# Substitutions in a nanobody designed against RelE

The target was RelE, the mRNA-degrading endonuclease of the RelBE toxin-antitoxin system from Actinomycetes.

Target sequence: MTGQPAPYVLAITPTARRQLAEYLPEAVAAAAYEFITGPLLDSPQRVGKQLRPPLEDRYSARRGTYRVIYRIDDDSHTVTVVDVAHRRDAYRSGR

Starting nanobody, numbered sequentially along the chain: DVQLVESGGGLVQPGGSLRLSCAASGRTSSIIVMGWFRQAPGKEREFIGAINWVLDITYYAVSEKGRFTISRDNSKNTLYLQMNSLRPEDTAVYYCAATNRFVRGNMEGRVDYWGQGTLVTVSS

Structure prediction before any mutation:
Amino acid sequence: MTGQPAPYVLAITPTARRQLAEYLPEAVAAAAYEFITGPLLDSPQRVGKQLRPPLEDRYSARRGTYRVIYRIDDDSHTVTVVDVAHRRDAYRSGR
Amino acid sequence: DVQLVESGGGLVQPGGSLRLSCAASGRTSSIIVMGWFRQAPGKEREFIGAINWVLDITYYAVSEKGRFTISRDNSKNTLYLQMNSLRPEDTAVYYCAATNRFVRGNMEGRVDYWGQGTLVTVSS
């Protein structure tokens, strides 16, 4: 039984791309990448929680040492990753 | 299951330029990083640089002095190495490499697939 719907198409914003490429510790970036390309694309509504207004167009998934913020577009079957932060560094501001 | 084939090697005079190509075939959709190494006779294999296909970032080894440029063509699954201002010390067998493991760009110690190599000789 496949039982699973088709995986979503992945998009990554420039900010999230830089976080994965430069800002996160490499082990954290690797773990985040595996989550993003696997469970997140398979079941984006299940693996995270919709944020409250005014950010309700976004979802947050928390995993161990990192957190992923993303949008879901069902019309284009696309998940857009907008932010990936190390939980210790969740003070943010893009720094 | 992934095959890498280099081409473009040959004899070139000092100061000259050469462009190497690496064609990937087989199960290429799982490749995260592709890159270039070289090995001169009697020396250790040396990492030159790589492209991370997922993050679209190009990394160069710290020792690289800016004479080489790595690029790609996604429609053909091809990696390129443009080498300029070549010197006799650049004489080596040049290898294409790929990995399915996540690294940002430094793929030393994490290569899953190697090409057969293409010889570049820089001599008068």

All structures and effects on binding described here were computed rather than measured, and are best read as plausible estimates.

## Trial 1: L55Q

The substitution L55Q, in CDR2 of the starting design, was predicted to destabilize the complex severely. Leu55 had rested against the target's Arg17, Leu20 and Ala21, with a hydrogen bond from its backbone to Arg17. With glutamine, the model could not place the binder reliably. Glutamine is close to leucine in size but ends in a polar amide, which probably suited this largely nonpolar contact poorly.

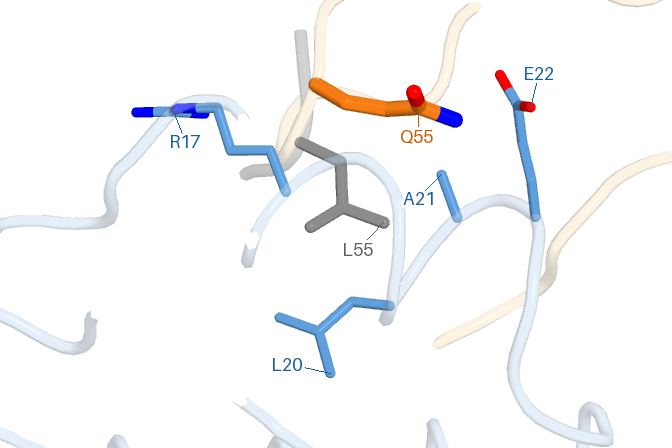
L55Q is shown with the old side chain in gray, the new one in orange, and target residues Arg17, Leu20, Ala21 and Glu22 in blue. In every panel, a dashed line is a polar contact in that particular model; the text follows the consensus of the predictions, so the two can differ.

## Trial 2: R104W

With R104W in CDR3, the nanobody was far less likely to bind, by the model. Arg104 had hydrogen-bonded to the target backbone at Leu20, Ala21 and Leu24, where a helix gives way to a loop. It also lay against target Ala21, Glu22 and Glu26, and its own backbone bonded to Glu26. The variant had no dependable binding arrangement. A rigid, neutral indole was presumably a poor replacement for a flexible cation beside these glutamates.

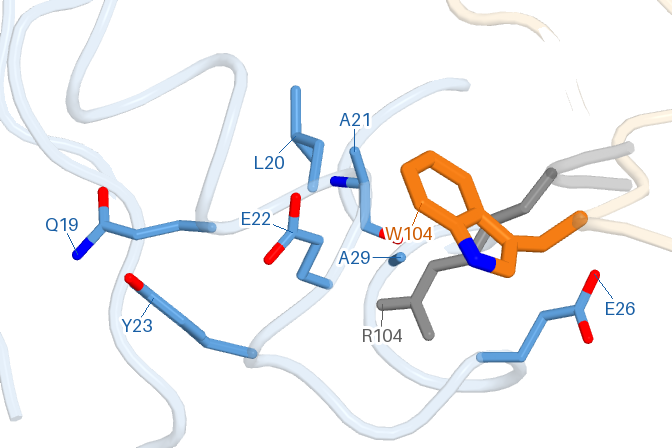
R104W is laid onto the parent's pose, near target Leu20, Ala21, Glu22 and Glu26.

## Trial 3: L55Y

L55Y was predicted to destabilize the complex, so the starting design remained the parent. Leucine had fitted against target Arg17, Leu20 and Ala21, whereas the placement of the tyrosine variant was uncertain. The penalty was smaller than with glutamine, perhaps because the ring retained some nonpolar character despite its different size and shape.

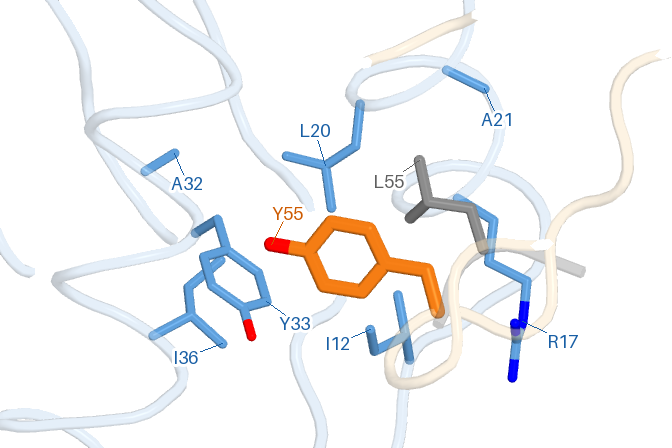
L55Y is shown among target residues including Ile12, Arg17, Leu20, Ala21 and Tyr33.

## Trial 4: F102I

The model judged the CDR3 variant F102I much less likely to bind. Phe102 had covered Ala29, Ala30 and Tyr33 on a target helix, and no trustworthy arrangement emerged without it. Alanines leave a shallow surface on which a flat ring can lie. The shorter, branched isoleucine may have been unable to span it.

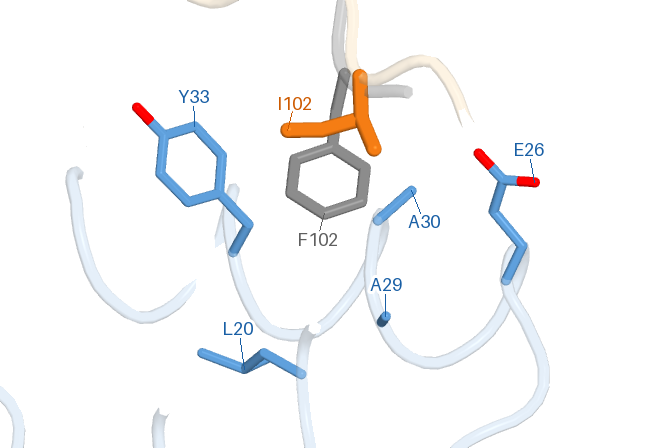
F102I is superimposed on the parent's pose, with target Leu20, Glu26, Ala29, Ala30 and Tyr33.

## Trial 5: F102L

F102L was also predicted to destabilize the complex greatly. The parent's ring had contacted target Ala29, Ala30 and Tyr33, but leucine's contacts could not be assigned with confidence. Since leucine and isoleucine are both hydrophobic, their results suggested that this position depended on the breadth or aromatic character of phenylalanine as well.

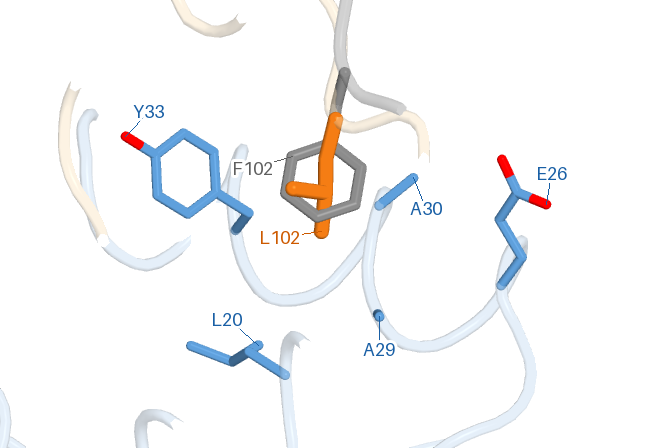
F102L appears beside target Leu20, Glu26, Ala29, Ala30 and Tyr33.

## Trial 6: V54L

V54L, in CDR2, left the predicted stability about the same. Val54 had touched target Tyr33. Leucine kept that contact, reached target Ile12 and formed a hydrogen bond from its backbone to target Arg17. The position evidently had room for a larger aliphatic group, but the added contacts brought no clear benefit, and valine was retained.

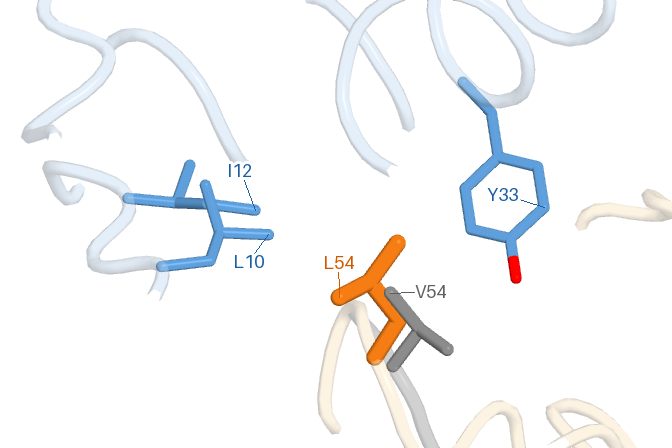
V54L is shown with target Leu10, Ile12 and Tyr33.

## Trial 7: N52L

N52L, also in CDR2, was predicted to stabilize the complex greatly, and this variant became the parent. Asn52 had made no consistent contact with the target, and leucine only grazed target Tyr33.

More changed elsewhere. The binder's Leu55 gained contact with target Ile12, while its Phe102 reached target Glu26 and its Arg110 formed a salt bridge with that glutamate. In exchange, Leu55 lost contact with target Ala21, and Arg104 gave up its hydrogen bond to Ala21 and its contact with target Glu22. Replacing a polar amide with a hydrocarbon may have helped the binding loops settle differently, since the faint direct contact hardly explained so large a gain.

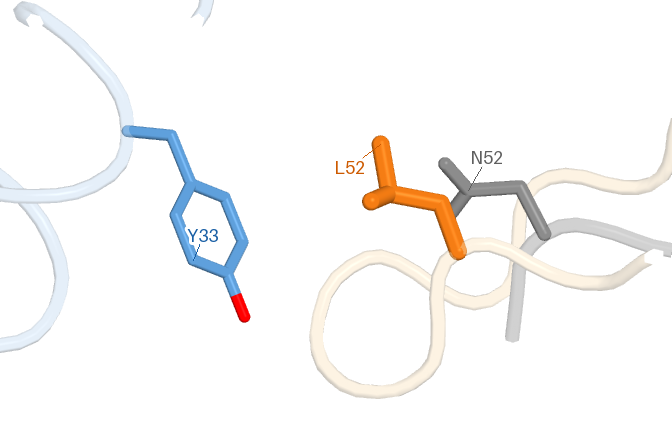
N52L is shown next to target Tyr33.

## Trial 8: N100R

With N100R in CDR3, the nanobody was about as likely to bind as its new parent, by the model. Neither asparagine nor arginine made a persistent contact with the target. The added positive charge apparently found no partner there, and the substitution was not carried forward.

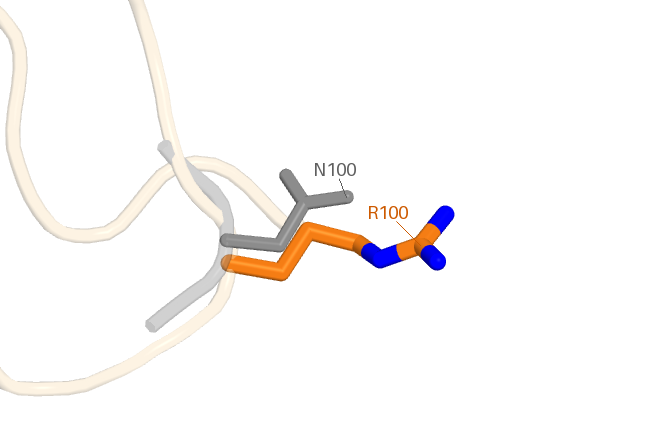
N100R is shown with no target residue close enough to be drawn.

## Trial 9: L55I

Predicted stability was essentially unchanged by L55I. In this parent, Leu55 sat against target Ile12, Leu20 and Tyr33, with its backbone hydrogen-bonded to target Arg17, and isoleucine reproduced all of these interactions. Set beside the glutamine and tyrosine results, this suggested a need for a medium-sized aliphatic side chain, with the exact branching mattering little. Leucine stayed.

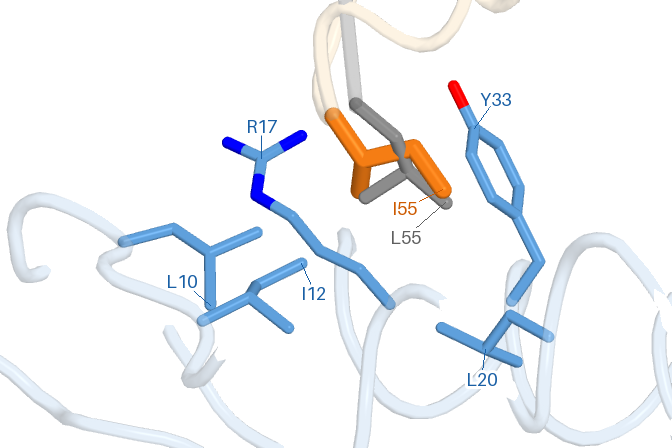
L55I appears among target Leu10, Ile12, Arg17, Leu20 and Tyr33.

## Trial 10: R104Y

R104Y was predicted to destabilize the complex sharply. Like arginine, tyrosine hydrogen-bonded to the target backbone at Leu20 and Leu24, touched Ala21 and Glu26, and bonded through its own backbone to Glu26. It even added packing against target Leu20 and Ala29. Elsewhere, however, the binder's Leu55 lost contact with Leu20, and its Tyr59 lost a hydrogen bond to the Ala21 backbone.

The ring may have disturbed the seating of CDR2, and the loss of positive charge near Glu26 may also have mattered. Preserving the local hydrogen bonds was not enough.

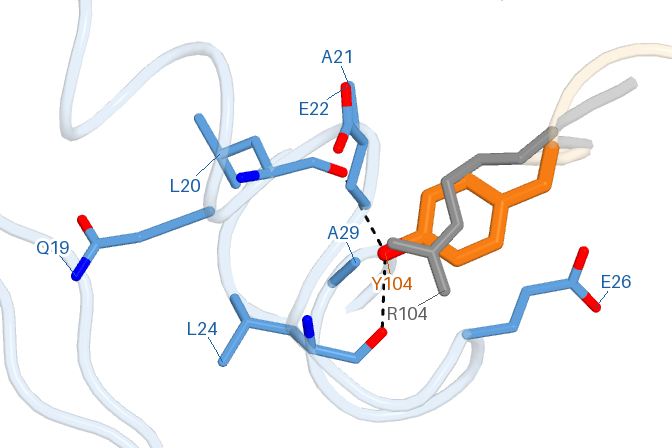
R104Y is shown with target residues including Leu20, Ala21, Leu24, Glu26 and Ala29.

## Trial 11: R104F

By the model, R104F made binding far less likely. Arginine had bonded to the target backbone at Leu20 and Leu24, while the phenylalanine variant could not be positioned with any certainty. Its side chain offers neither charge nor hydrogen-bonding groups, and the result added to the evidence that aromatic bulk could not replace arginine here.

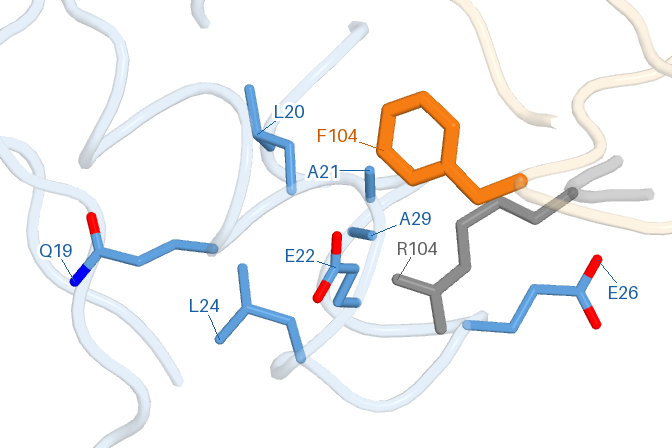
R104F is shown near target Leu20, Ala21, Glu22, Leu24 and Glu26.

## Trial 12: W53I

The CDR2 substitution W53I was predicted to stabilize the complex, and it joined N52L in the parent. Neither tryptophan nor isoleucine touched the target consistently, and the only change in contacts was that the binder's Leu55 no longer met target Ile12. The contacts therefore did not explain the gain, although an effect on the shape of the loop was possible.

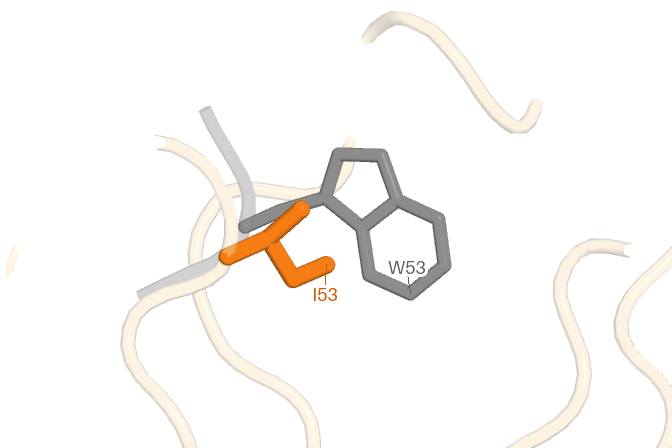
W53I is shown without target residues, as none lies near enough to be drawn.

## Trial 13: I57V

I57V made the nanobody more likely to bind, by the model, and was carried forward with N52L and W53I. Both side chains at this CDR2 position lay against target Arg17 and Ala21, and the binder's Arg104 regained its contact with target Glu22. Valine keeps the branching of isoleucine but is a carbon smaller, which may have let the binder sit more comfortably against the helix.

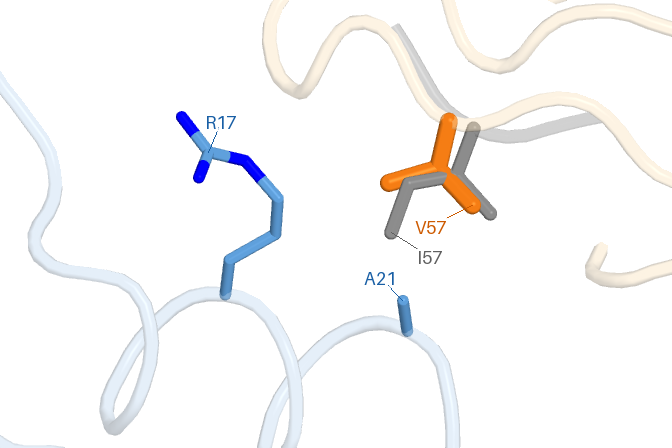
I57V appears beside target Arg17 and Ala21.

## Trial 14: R104P

A large destabilization was predicted for R104P. In the parent, Arg104 bonded to the target backbone at Leu20 and Leu24 through its side chain, and to target Glu26 through its main chain. The variant yielded no reliable structure of the complex. Proline lacks arginine's reach and charge, has no backbone NH to donate, and restricts loop geometry, any of which could have contributed.

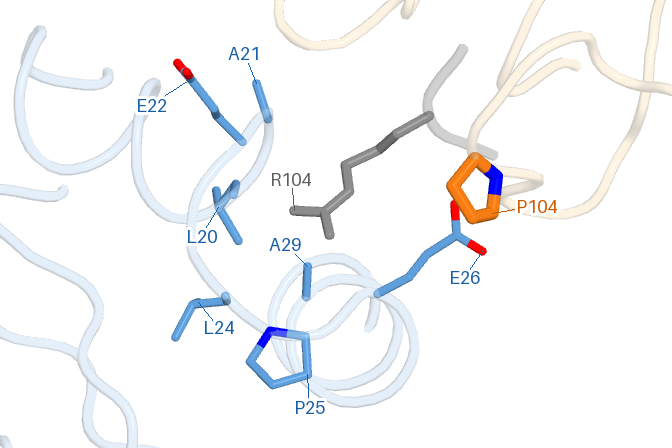
R104P is overlaid on the parent's pose, near target Leu20, Ala21, Leu24, Pro25 and Glu26.

## Trial 15: R104F

R104F, now made in the parent carrying W53I and I57V, was again predicted to destabilize the complex strongly. This time the ring could be placed, against target Leu20, Ala21, Glu26 and Ala29, and the bond from the binder's backbone to Glu26 survived. The hydrogen bonds to the target backbone at Leu20 and Leu24 disappeared, as did the contact with Glu22, and the binder's Phe102 parted from Glu26. Nonpolar packing apparently could not make up for arginine's combination of charge, flexibility and hydrogen bonding.

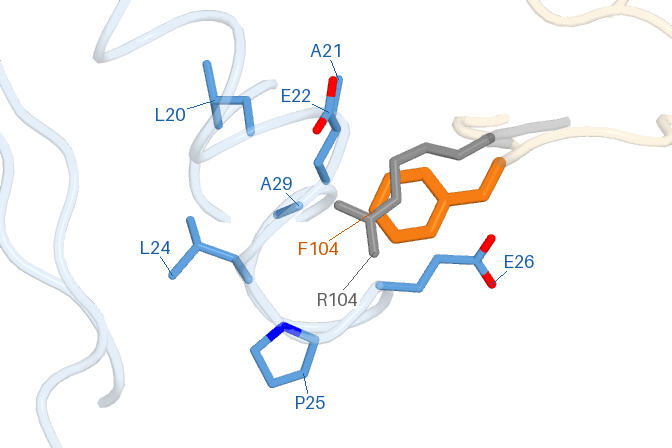
R104F is shown among target residues including Leu20, Ala21, Leu24, Glu26 and Ala29.

## Trial 16: L55R

The L55R variant was much less likely to bind, according to the model. Leu55 had leaned on target Leu20 and bonded through its backbone to target Arg17, but with arginine the binding arrangement was unresolved. A long, charged side chain probably suited the nonpolar patch badly, and it may also have been repelled by Arg17.

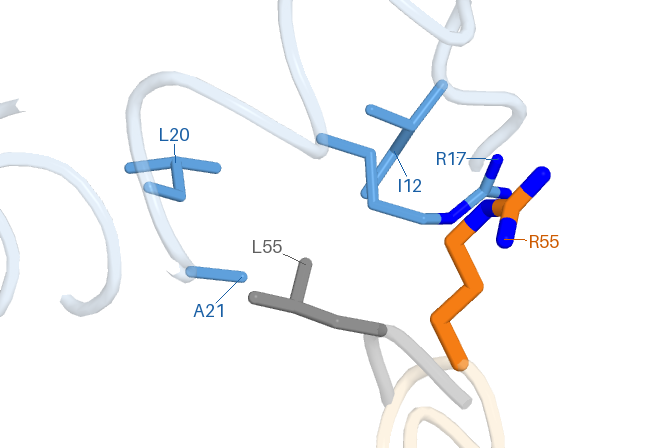
L55R is laid onto the parent's pose, with target Ile12, Arg17, Leu20 and Ala21.

## Trial 17: I32N

In CDR1, I32N was predicted to destabilize the complex. Ile32 had rested against target Tyr33, and asparagine kept that contact while adding a hydrogen bond to the same residue. A polar group must give up bonds to water when it enters an interface, so the new bond may have gained too little to offset the loss of isoleucine's hydrophobic surface.

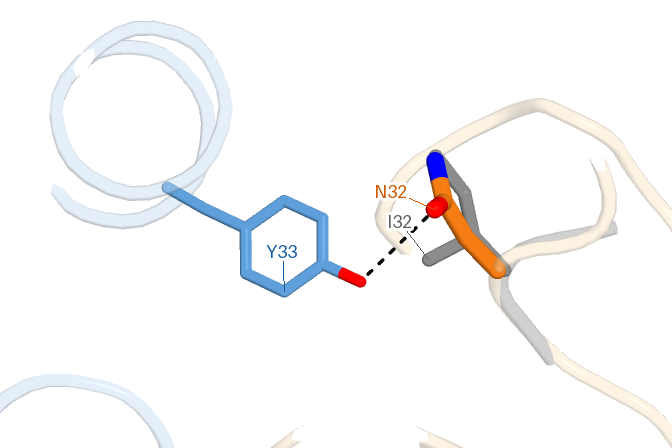
I32N is shown beside target Tyr33.

## Trial 18: I32M

I32M lowered the modelled likelihood of binding. Methionine still touched target Tyr33, as isoleucine had, but the binder's Phe102 lost its contact with target Glu26. Because methionine is nonpolar too, hydrophobicity alone did not seem sufficient. The compact, branched isoleucine may have fitted better than a longer and more flexible chain.

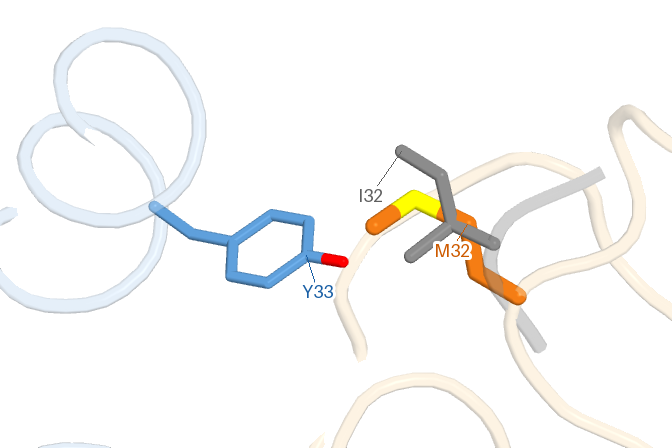
I32M appears next to target Tyr33.

## Trial 19: Y59V

Y59V, in CDR2, was predicted to destabilize the complex and was not kept. Tyr59 had hydrogen-bonded to the backbone of target Ala21, whereas valine made no lasting contact with the target. The binder's Phe102 also lost touch with target Glu26. Valine is much shorter and has no hydroxyl, so the missing reach and hydrogen bond were the likely cause.

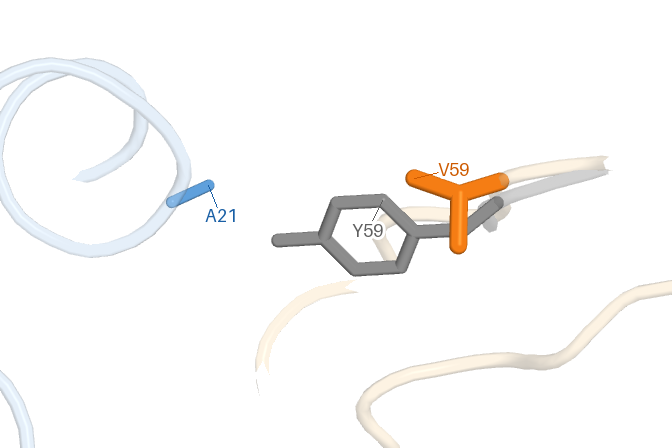
Y59V is shown with target Ala21.

## The design carrying N52L, W53I and I57V

The best design overall combined N52L, W53I and I57V, all in CDR2. By the model, it was far more likely to bind than the starting nanobody.

Final sequence: DVQLVESGGGLVQPGGSLRLSCAASGRTSSIIVMGWFRQAPGKEREFIGAILIVLDVTYYAVSEKGRFTISRDNSKNTLYLQMNSLRPEDTAVYYCAATNRFVRGNMEGRVDYWGQGTLVTVSS

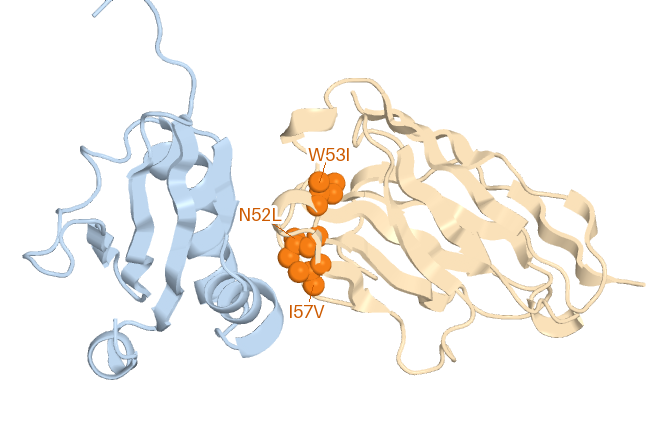
The whole final complex is shown with the target in pale blue, the binder in pale orange, and the side chains changed by N52L, W53I and I57V as orange spheres.

## What the predictions favored against RelE

In CDR3, the predictions favored arginine at binder position 104, where it hydrogen-bonded to the target backbone at Leu20 and Leu24 and lay beside Glu22 and Glu26. They also favored phenylalanine at 102, spread across target Glu26, Ala29, Ala30 and Tyr33. The binder's Arg110 added a salt bridge to Glu26, although its contribution was never tested separately.

In the other loops, the model preferred leucine or isoleucine at binder position 55 against target Leu20, isoleucine at 32 against target Tyr33, and tyrosine at 59 to reach the backbone of target Ala21. Valine was favored over isoleucine at 57, while 54 accepted valine or leucine. Leucine at 52 and isoleucine at 53 helped despite little or no direct contact, so positions bordering the interface deserved attention too.

The predictions argued against aromatic residues or proline at 104, leucine or isoleucine at 102, and polar, charged or bulky side chains at 55. They also disfavored asparagine or methionine at 32 and shortening Tyr59 to valine. An extra contact or hydrogen bond was not in itself a sign of greater predicted stability.